# Tuning an antibody Fv against an S24/S26 peptidase domain

This site asks a binder to satisfy two kinds of chemistry at close quarters. Its strands carry nonpolar side chains, while loop backbone and charged groups nearby need polar partners to replace any water they lose. The target is a peptidase S24/S26A/S26B/S26C domain-containing protein from Pseudomonadota.

Target sequence: MLNIIKVQGNSMLPELTHGDFVVVSKLYRTLNVGDMVVAEHSTYACIIKRITQISKVKGLLLSGDNKSSISSHQIGWVSKDDIWGKVRLKVKS

Starting Fv: VH: QVQLVQSGSELKKPGASVKVSCKASGYTSTVASINWVRQAPGQGLEWMGWIRTFTGKTTYAQGFTGRFVFSLDTSVSTAYLQISSLKAEDTAVYYCARQEFKLDPEEPADFRLDVWGQGTTVTVSS VL: DIQMTQSPSTLSASVGDRVTITCRASQSLYNLLAWYQQKPGKAPKLLIYKASNLESGVPSRFSGSGSGTEFTLTISSLQPDDFATYYCQQTFSYLITFGQGTKLEIK

In silico complex, binder last:
């Protein structure tokens, strides 16, 4: 399943900026450190971040590429079940 | 503008099932949820839960984890509420309502219900 | 579970009156609170989000204020179209709760 979604934040600067679109796919075999993902979050509803750490016990640690974005501590650990998909394509506005 | 149009009123007997539809008009590239809200005659609003339109993930309010099922048909932009084993106390107006979310916000989400369907009256009587 | 309590349950007022409805939360919501208007036989309609922001198309006589645990909806000069039931909703948690409602009746 592929979905196109408008980016409405700047956590992934400089690669993505507000107004860009991403194509997101749930069709993947693995999640790896360095992947850009869209994830469910109980506070922020949905976020786009980079996987920085993977733990079999705790799940995934996510971070924005933008130094000014919300921190991995504010996000917390994210379950693999809350990953909506991998970002496959970026469409710059 | 997004609009939600619900299916028509239903008259059912106890033990039957009903499936209420909620069709969204208007396309958006934003993330949304469809919430179901019950209002029994003369009563207030009661949140039943939501379904994420992007993923199909569901959350049910306490008390709605049994006979109530949310589903989607994305090919026709329609959400469904199915109620099985209908009881007299299921008599109510059922609303669908949308939450829209920004992808990648820098602040906590606002879980408001910005667009509402017109409601579907389900009457359960012997 | 975040409990929402509205007061009063019923309010009688005349056209032209200024009215205030209050909503209290069992925990701090910061500013994440919405107000809805519901007329008989109709769906609720969003009036105010984030405590004080007017939804598009809502008359300016409606205003909202408050933060934390206490919020108010004010109608500065009642019009005939404003007689309805009003609900608050905490928008802080994805587990949604509503106030019990305030019915605004013509005096």
């Amino acid at each position: 399943m592929l979905n196109i979604i408008k980016v409405q934040g700047n956590s992934m600067l400089p690669e993505l900026t507000h107004g860009d679109f991403v194509v997101v796919s749930k069709l993947y075999r693995t999640l790896n450190v360095g992947d850009m993902v869209v994830a469910e979050h109980s506070t922020y509803a949905c976020i786009i971040k980079r996987i920085t750490q993977i733990s079999k016990v705790k799940g995934l640690l996510l971070s924005g590429d933008n130094k000014s974005s919300i921190s991995s501590h504010q996000i917390g650990w994210v379950s693999k079940d809350d990953i909506w998909g991998k970002v496959r394509l970026k469409v710059k506005s | 503008q997004v609009q939600l149009v619900q299916s028509g009123s239903e008259l059912k007997k106890p033990g039957a099932s009903v499936k209420v539809s909620c069709k969204a008009s208007g396309y958006t590239s934003t993330v949304a949820s469809i919430n179901w809200v019950r209002q029994a005659p003369g009563q207030g609003l009661e949140w039943m839960g939501w379904i994420r339109t992007f993923t199909g993930k569901t959350t049910y309010a306490q008390g709605f984890t049994g006979r109530f099922v949310f589903s989607l048909d994305t090919s026709v932009s329609t959400a469904y509420l199915q109620i099985s084993s209908l009881k007299a106390e299921d008599t109510a107006v059922y609303y669908c309502a949308r939450q829209e979310f920004k992808l990648d916000p820098e602040e906590p989400a606002d879980f408001r219900l910005d667009v509402w369907g017109q409601g579907t009256t389900v009457t359960v009587s012997s | 579970d975040i409990q929402m309590t509205q007061s009063p349950s019923t309010l009688s007022a005349s056209v032209g009156d200024r009215v205030t409805i209050t909503c209290r939360a069992s925990q701090s919501l910061y500013n994440l609170l919405a107000w809805y208007q519901q007329k008989p036989g109709k769906a609720p309609k969003l009036l105010i989000y984030k405590a004080s922001n007017l939804e598009s198309g809502v008359p300016s006589r409606f205003s909202g204020s408050g933060s934390g645990t206490e919020f108010t909806l004010t109608i500065s000069s009642l019009q005939p179209d404003d007689f309805a039931t009003y609900y608050c909703q905490q928008t802080f948690s994805y587990l949604i709760t509503f106030g019990q409602g305030t019915k605004l009746e013509i005096k």

All structures and effects on binding here come from computation, not experiment. Binder residues are marked VH or VL and numbered sequentially along each chain, without an antibody numbering scheme; unmarked residues are the target's. Each round starts from the parent sequence, the best design up to that point.

## Round 1: VH F54M and VH E106D

Predicted binding of the VH F54M, VH E106D variant is about equal to that of the parent sequence, which stays. In CDR-H2, methionine keeps the phenylalanine's contacts with target N3, I5 and W84, loses V24 and adds a backbone hydrogen bond to K26. A flexible nonpolar chain seems able to replace the ring. VH 106, in CDR-H3, only grazes the target with either acid.

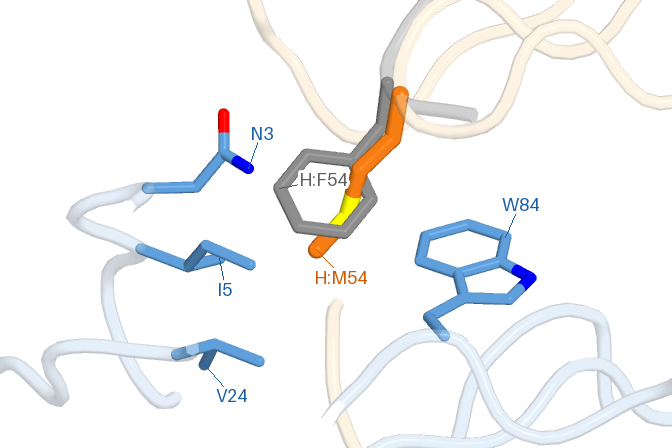
VH F54M beside target N3, I5, V24 and W84, with the old side chain gray, the new one orange and the target's residues blue. Throughout, dashed lines are the polar contacts of just the one model drawn; a bond that most other predictions lack is treated as absent in the text.

## Round 2: VH F54M and VH E106P

With VH F54M and VH E106P, modelled engagement remains steady, and neither change is kept. Methionine again rests against N3, I5 and W84. Proline gives up faint contacts with N10 and I70, and VH S29 loses its backbone hydrogen bond with K6, apparently at little cost.

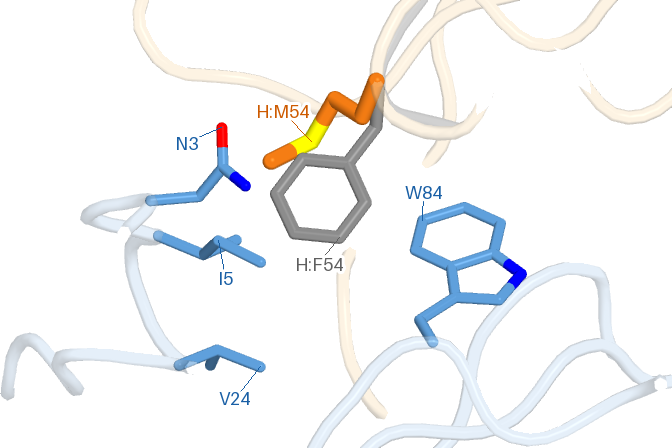
VH F54M with target N3, I5, V24 and W84.

## Round 3: VH T30D and VH F111G

The computed effect of VH T30D with VH F111G is a large drop in engagement, so both are discarded. The original residues only brush the target, VH T30 at Q8 and VH F111 at S42 and T43, yet the variant cannot be placed reliably. Those contacts do not explain the loss; added charge or a looser CDR-H3 might.

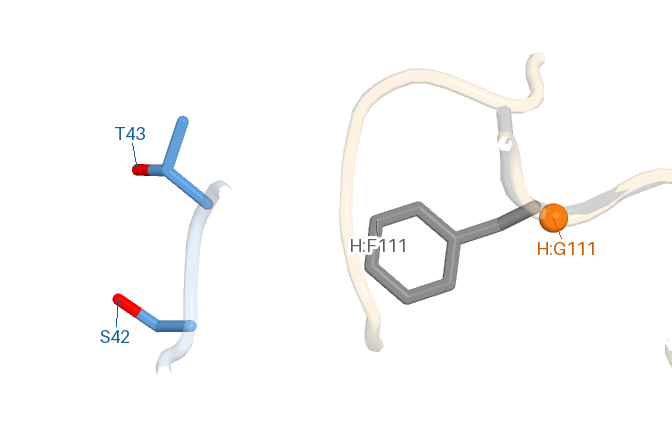
VH F111G, laid onto the earlier design's pose, near target S42 and T43.

## Round 4: VH R52L and VH F54L

With VH R52L and VH F54L, predicted binding deteriorates, and the parent sequence stands. VH 52 trades its salt bridge with E40 for nonpolar contact with W84. VH L54 keeps N3, I5 and W84 but loses V24, while VH V31 gains I5. Since losing V24 is tolerated with methionine, the missing salt bridge is the likelier cause.

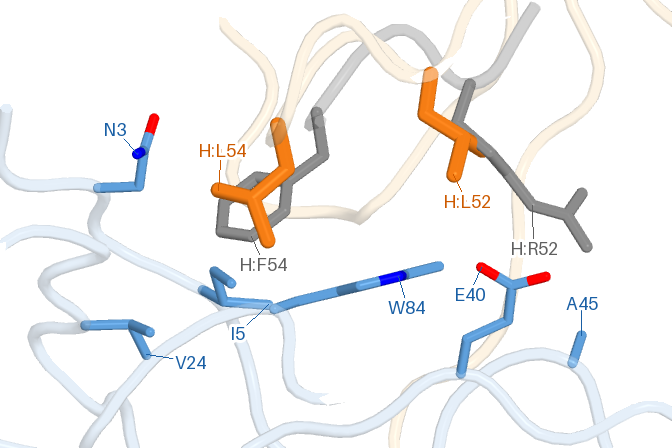
VH R52L and VH F54L among target N3, I5, V24, E40, A45 and W84.

## Round 5: VH T30A, VH T53L and VL Y94R

The variant with VH T30A, VH T53L and VL Y94R is predicted to bind better and becomes the parent sequence. In CDR-L3, arginine preserves the tyrosine's contact with S42 and adds a salt bridge to E40. VH 30, in CDR-H1, goes from skimming Q8 to resting on N3, and the VH S29 bond to K6 disappears. VH 53 makes no stable contact either way. No single change can be given the credit.

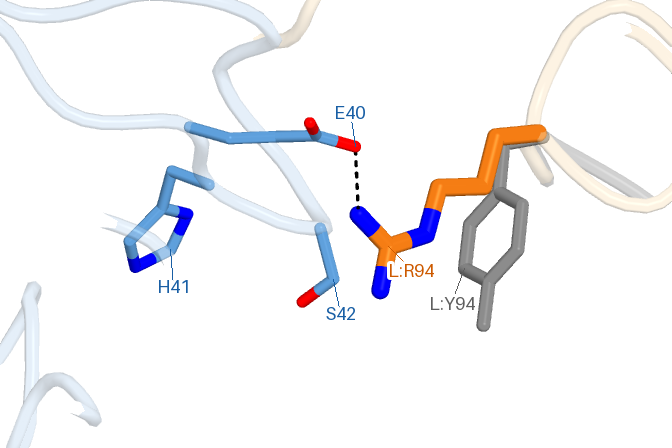
VL Y94R beside target E40, H41 and S42.

## Round 6: VH P105S

VH P105S is expected to strengthen engagement and is carried forward. Proline lies against Y44, whereas serine hardly reaches Q8, and neighboring CDR-H3 residues shed contacts with V7, G9 and Y44. However, VH E106 now forms a salt bridge with K49, meets S69 and hydrogen-bonds to the I70 backbone. Removing the rigid proline plausibly lets the loop bring this glutamate into position.

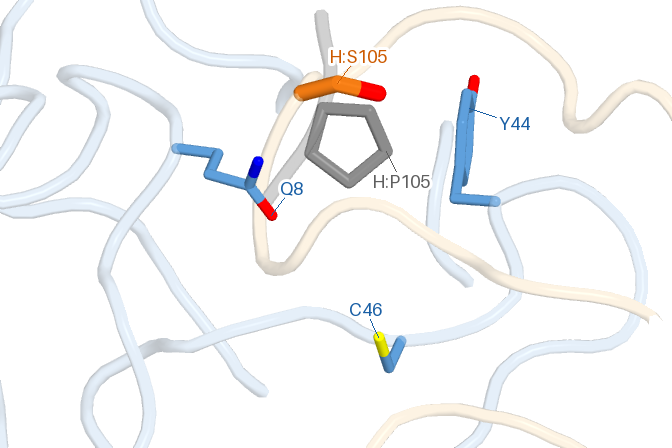
VH P105S with target Q8, Y44 and C46.

## Round 7: VH F54V and VH E100D

Together, VH F54V and VH E100D improve computed engagement, and both join the parent sequence. Valine retains N3 and W84 but gives up the ring's contacts with V24 and K26, while VH R52 gains W84. VH 100 has no lasting target contact with either acid.

CDR-H3 also shifts: VH D104 exchanges hydrogen bonds to the C46 and I48 backbone for one to N10 and contact with G9, and VH L103 loses a hydrogen bond to Q8. The gain may be indirect, and its source is unresolved.

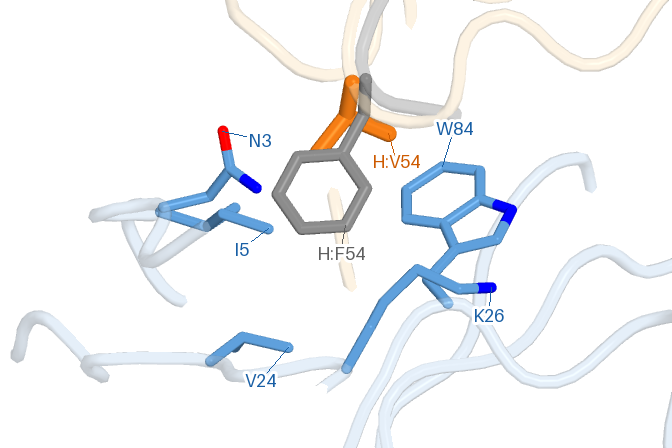
VH F54V near target N3, I5, V24, K26 and W84.

## Round 8: VH D104Y, VH S105N and VL R94Y

With VH D104Y, VH S105N and VL R94Y, predicted binding deteriorates sharply, and none is kept. No dependable pose emerges. In the parent sequence, VH D104 hydrogen-bonds to N10 and S11 and pairs with K49, a role that a bulky, neutral tyrosine probably cannot fill. The VL arginine that pairs with E40 is also gone, while VH S105 has little contact to lose.

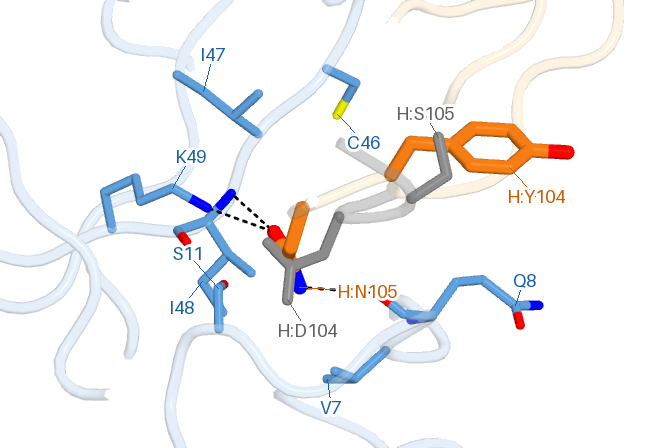
VH D104Y and VH S105N with target V7, Q8, S11 and C46 through K49.

## Round 9: VH L103F and VL R94Q

The VH L103F, VL R94Q variant is computed to bind far worse and is dropped. Phenylalanine keeps the leucine's nonpolar partners (I5, V38, C46, I47 and I48) and adds V7. Its neighbor VH D104, though, slips from the N10 and S11 backbone toward C46 and I48, suggesting that the larger ring displaces the loop. Glutamine also forfeits the VL salt bridge to E40.

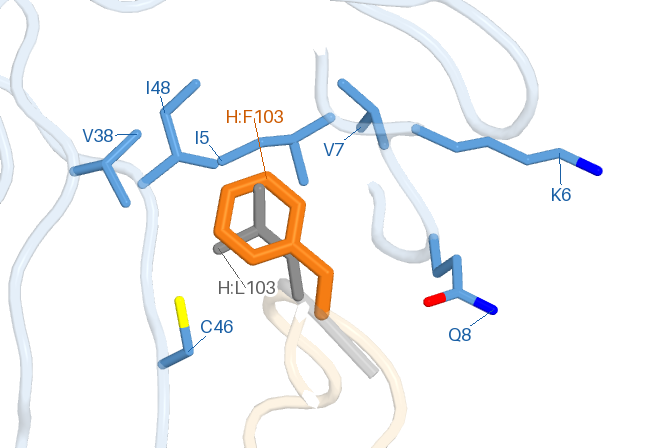
VH L103F among target I5 through Q8, V38, C46 and I48.

## Round 10: VH L103D, VH D104N and VH F111W

With VH L103D, VH D104N and VH F111W, modelled engagement fades badly, so the parent sequence stays. VH D103 abandons the nonpolar cluster, probably because burying a carboxylate there is costly. VH N104 loses the aspartate's hydrogen bonds and salt bridge, and merely skims G9. Tryptophan at VH 111 meets A45 as phenylalanine does.

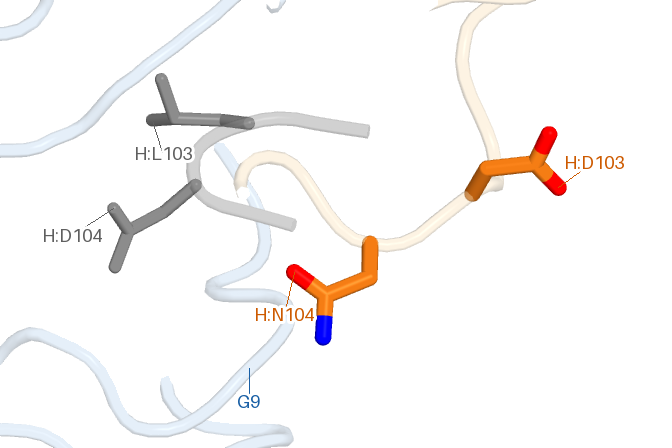
VH L103D and VH D104N near target G9, with the old binder laid onto the new pose.

## Round 11: VH L103I, VH D104N and VH P108L

The combination of VH L103I, VH D104N and VH P108L greatly reduces predicted engagement and is set aside. Isoleucine, which branches closer to the backbone, misses V38 and I47. Asparagine still hydrogen-bonds to S11 but offers K49 only a neutral hydrogen bond. VH L108 adds Y44 to the existing T43 contact without rescuing the variant. Both shape and charge may matter here.

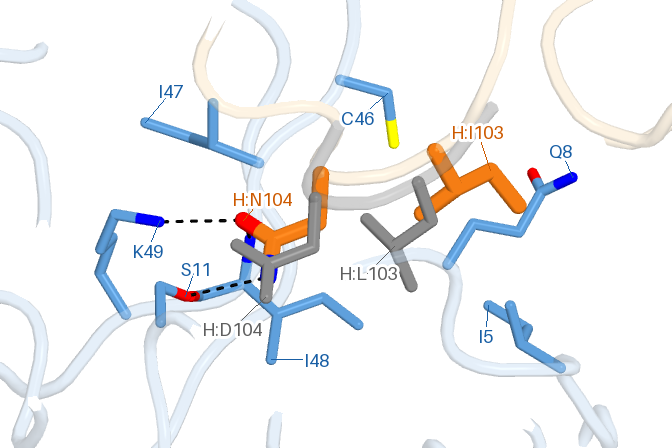
VH L103I and VH D104N with target I5, Q8, S11 and C46 through K49.

## Round 12: VH D104S and VH F111Y

With VH D104S and VH F111Y, computed binding falls far below that of the parent sequence, which is retained. Serine hydrogen-bonds to N10 and S11 but loses I48 and the K49 salt bridge, so hydrogen bonding alone may be insufficient. VH 111 also swaps its A45 contact for a hydrogen bond to the S42 backbone and could share the blame.

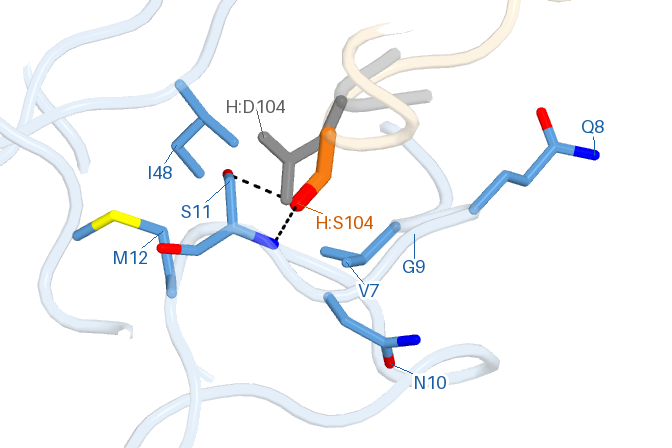
VH D104S beside target V7 through M12 and I48.

## Round 13: VH K102I, VH E106M and VL R94Y

The variant with VH K102I, VH E106M and VL R94Y is predicted to bind far worse and is discarded. Methionine lies along S68 and S69 without the glutamate's K49 salt bridge or I70 hydrogen bond. Tyrosine engages H41 and S42 but loses E40. VH 102 still touches Q8, yet VH L103 loses V38 and its backbone pairing with Q8. Lost charge pairs and a shifted loop could both contribute.

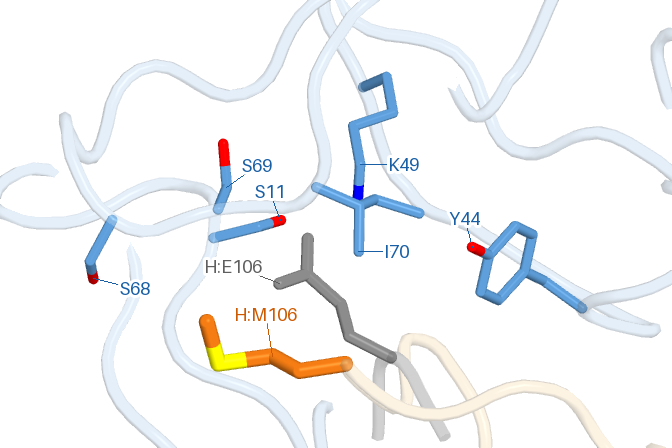
VH E106M near target S11, Y44, K49, S68, S69 and I70.

## Round 14: VH K57R and VH D104W

With VH K57R and VH D104W, engagement is expected to weaken drastically, and neither is kept. The complex has no trustworthy pose. Arginine conserves the charge that VH K57 presents to D82, so suspicion falls on tryptophan, which is large and lacks the carboxylate that serves S11 and K49.

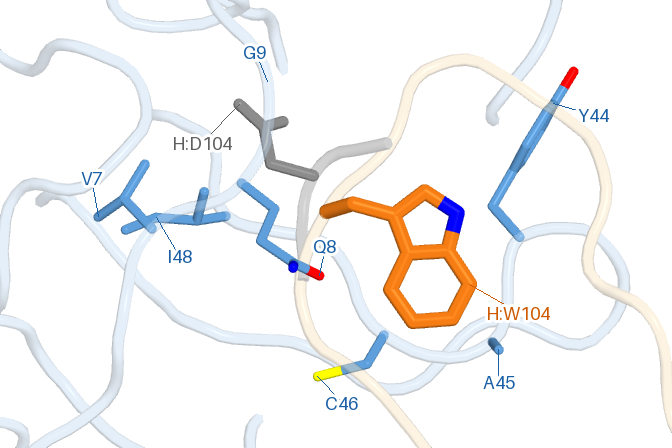
VH D104W with target V7, Q8, G9, Y44, A45, C46 and I48.

## Round 15: VL R94N

VL R94N leaves modelled engagement comparable to that of the parent sequence, which keeps arginine. Asparagine loses the salt bridge and only brushes E40 and S42, while VH E106 gains S11 and VH P108 gains Y44. This bridge appears dispensable, perhaps because VH R52 also pairs with E40. By inference, VH L103F is the likelier cause of the loss in round 9.

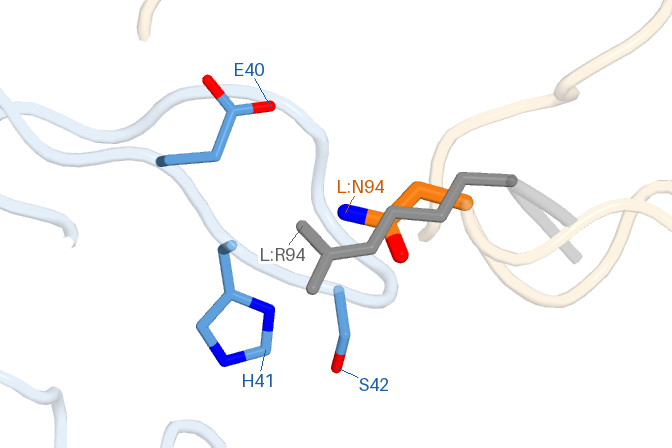
VL R94N beside target E40, H41 and S42.

## Round 16: VH F101I and VH D104E

With VH F101I and VH D104E, predicted binding declines steeply, so both are dropped. VH 101 contacts A45 either way. Glutamate keeps the K49 salt bridge and the bond to the S11 side chain, but trades the N10 and S11 backbone for that of C46 and I48. Its extra length may fit poorly, although losing the VH 101 ring could also matter.

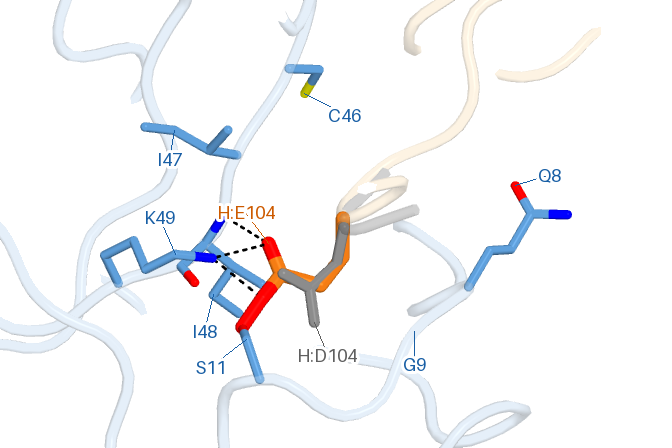
VH D104E among target Q8, G9, S11 and C46 through K49.

## Round 17: VH K57V

The VH K57V variant is computed to bind about as well as the parent sequence, and lysine stays. Valine gives up the salt bridge with D82 and finds no steady partner. That charge pair may be too exposed to water to contribute much.

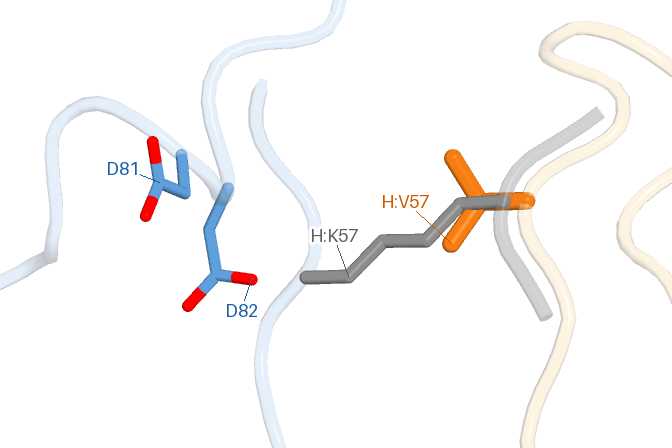
VH K57V near target D81 and D82.

## The design with VH T30A, T53L, F54V, E100D, P105S and VL Y94R

The best design overall comes from round 7. It is predicted to bind far better than the starting Fv, and its interface is modelled with confidence.

Final Fv: VH: QVQLVQSGSELKKPGASVKVSCKASGYTSAVASINWVRQAPGQGLEWMGWIRLVTGKTTYAQGFTGRFVFSLDTSVSTAYLQISSLKAEDTAVYYCARQDFKLDSEEPADFRLDVWGQGTTVTVSS VL: DIQMTQSPSTLSASVGDRVTITCRASQSLYNLLAWYQQKPGKAPKLLIYKASNLESGVPSRFSGSGSGTEFTLTISSLQPDDFATYYCQQTFSRLITFGQGTKLEIK

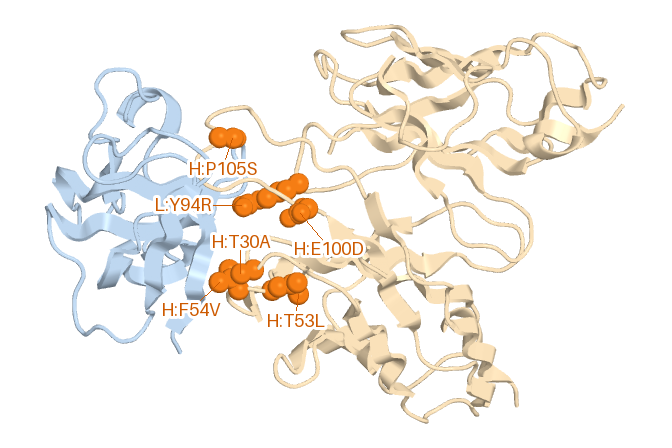
The whole final complex, with the target pale blue, the binder pale orange and side chains that differ from the start as orange spheres.

## What this target wants

The predictions favor a CDR-H3 that sets a nonpolar anchor beside a short acid. Leucine at VH 103 fits among I5, V38, C46, I47 and I48 while its backbone pairs with Q8. Aspartate at VH 104 links N10 and S11 with K49. Every variant that alters either position fares far worse, though each also carries other changes. Serine is favored over proline at VH 105, the only gain traced to a single change, probably because it lets VH E106 reach K49 and I70.

Around W84, the predictions accept nonpolar side chains of different sizes at VH 54 and appear to favor arginine at VH 52, paired with E40. The salt bridges from VH K57 and VL R94 can each be given up with little computed effect.

They argue against a ring, a charge or different branching at VH 103, against a neutral or longer side chain at VH 104, and against combining VH T30D with VH F111G. Above all, they favor preserving the fit of VH L103 and VH D104 over adding bulk to reach more of the target.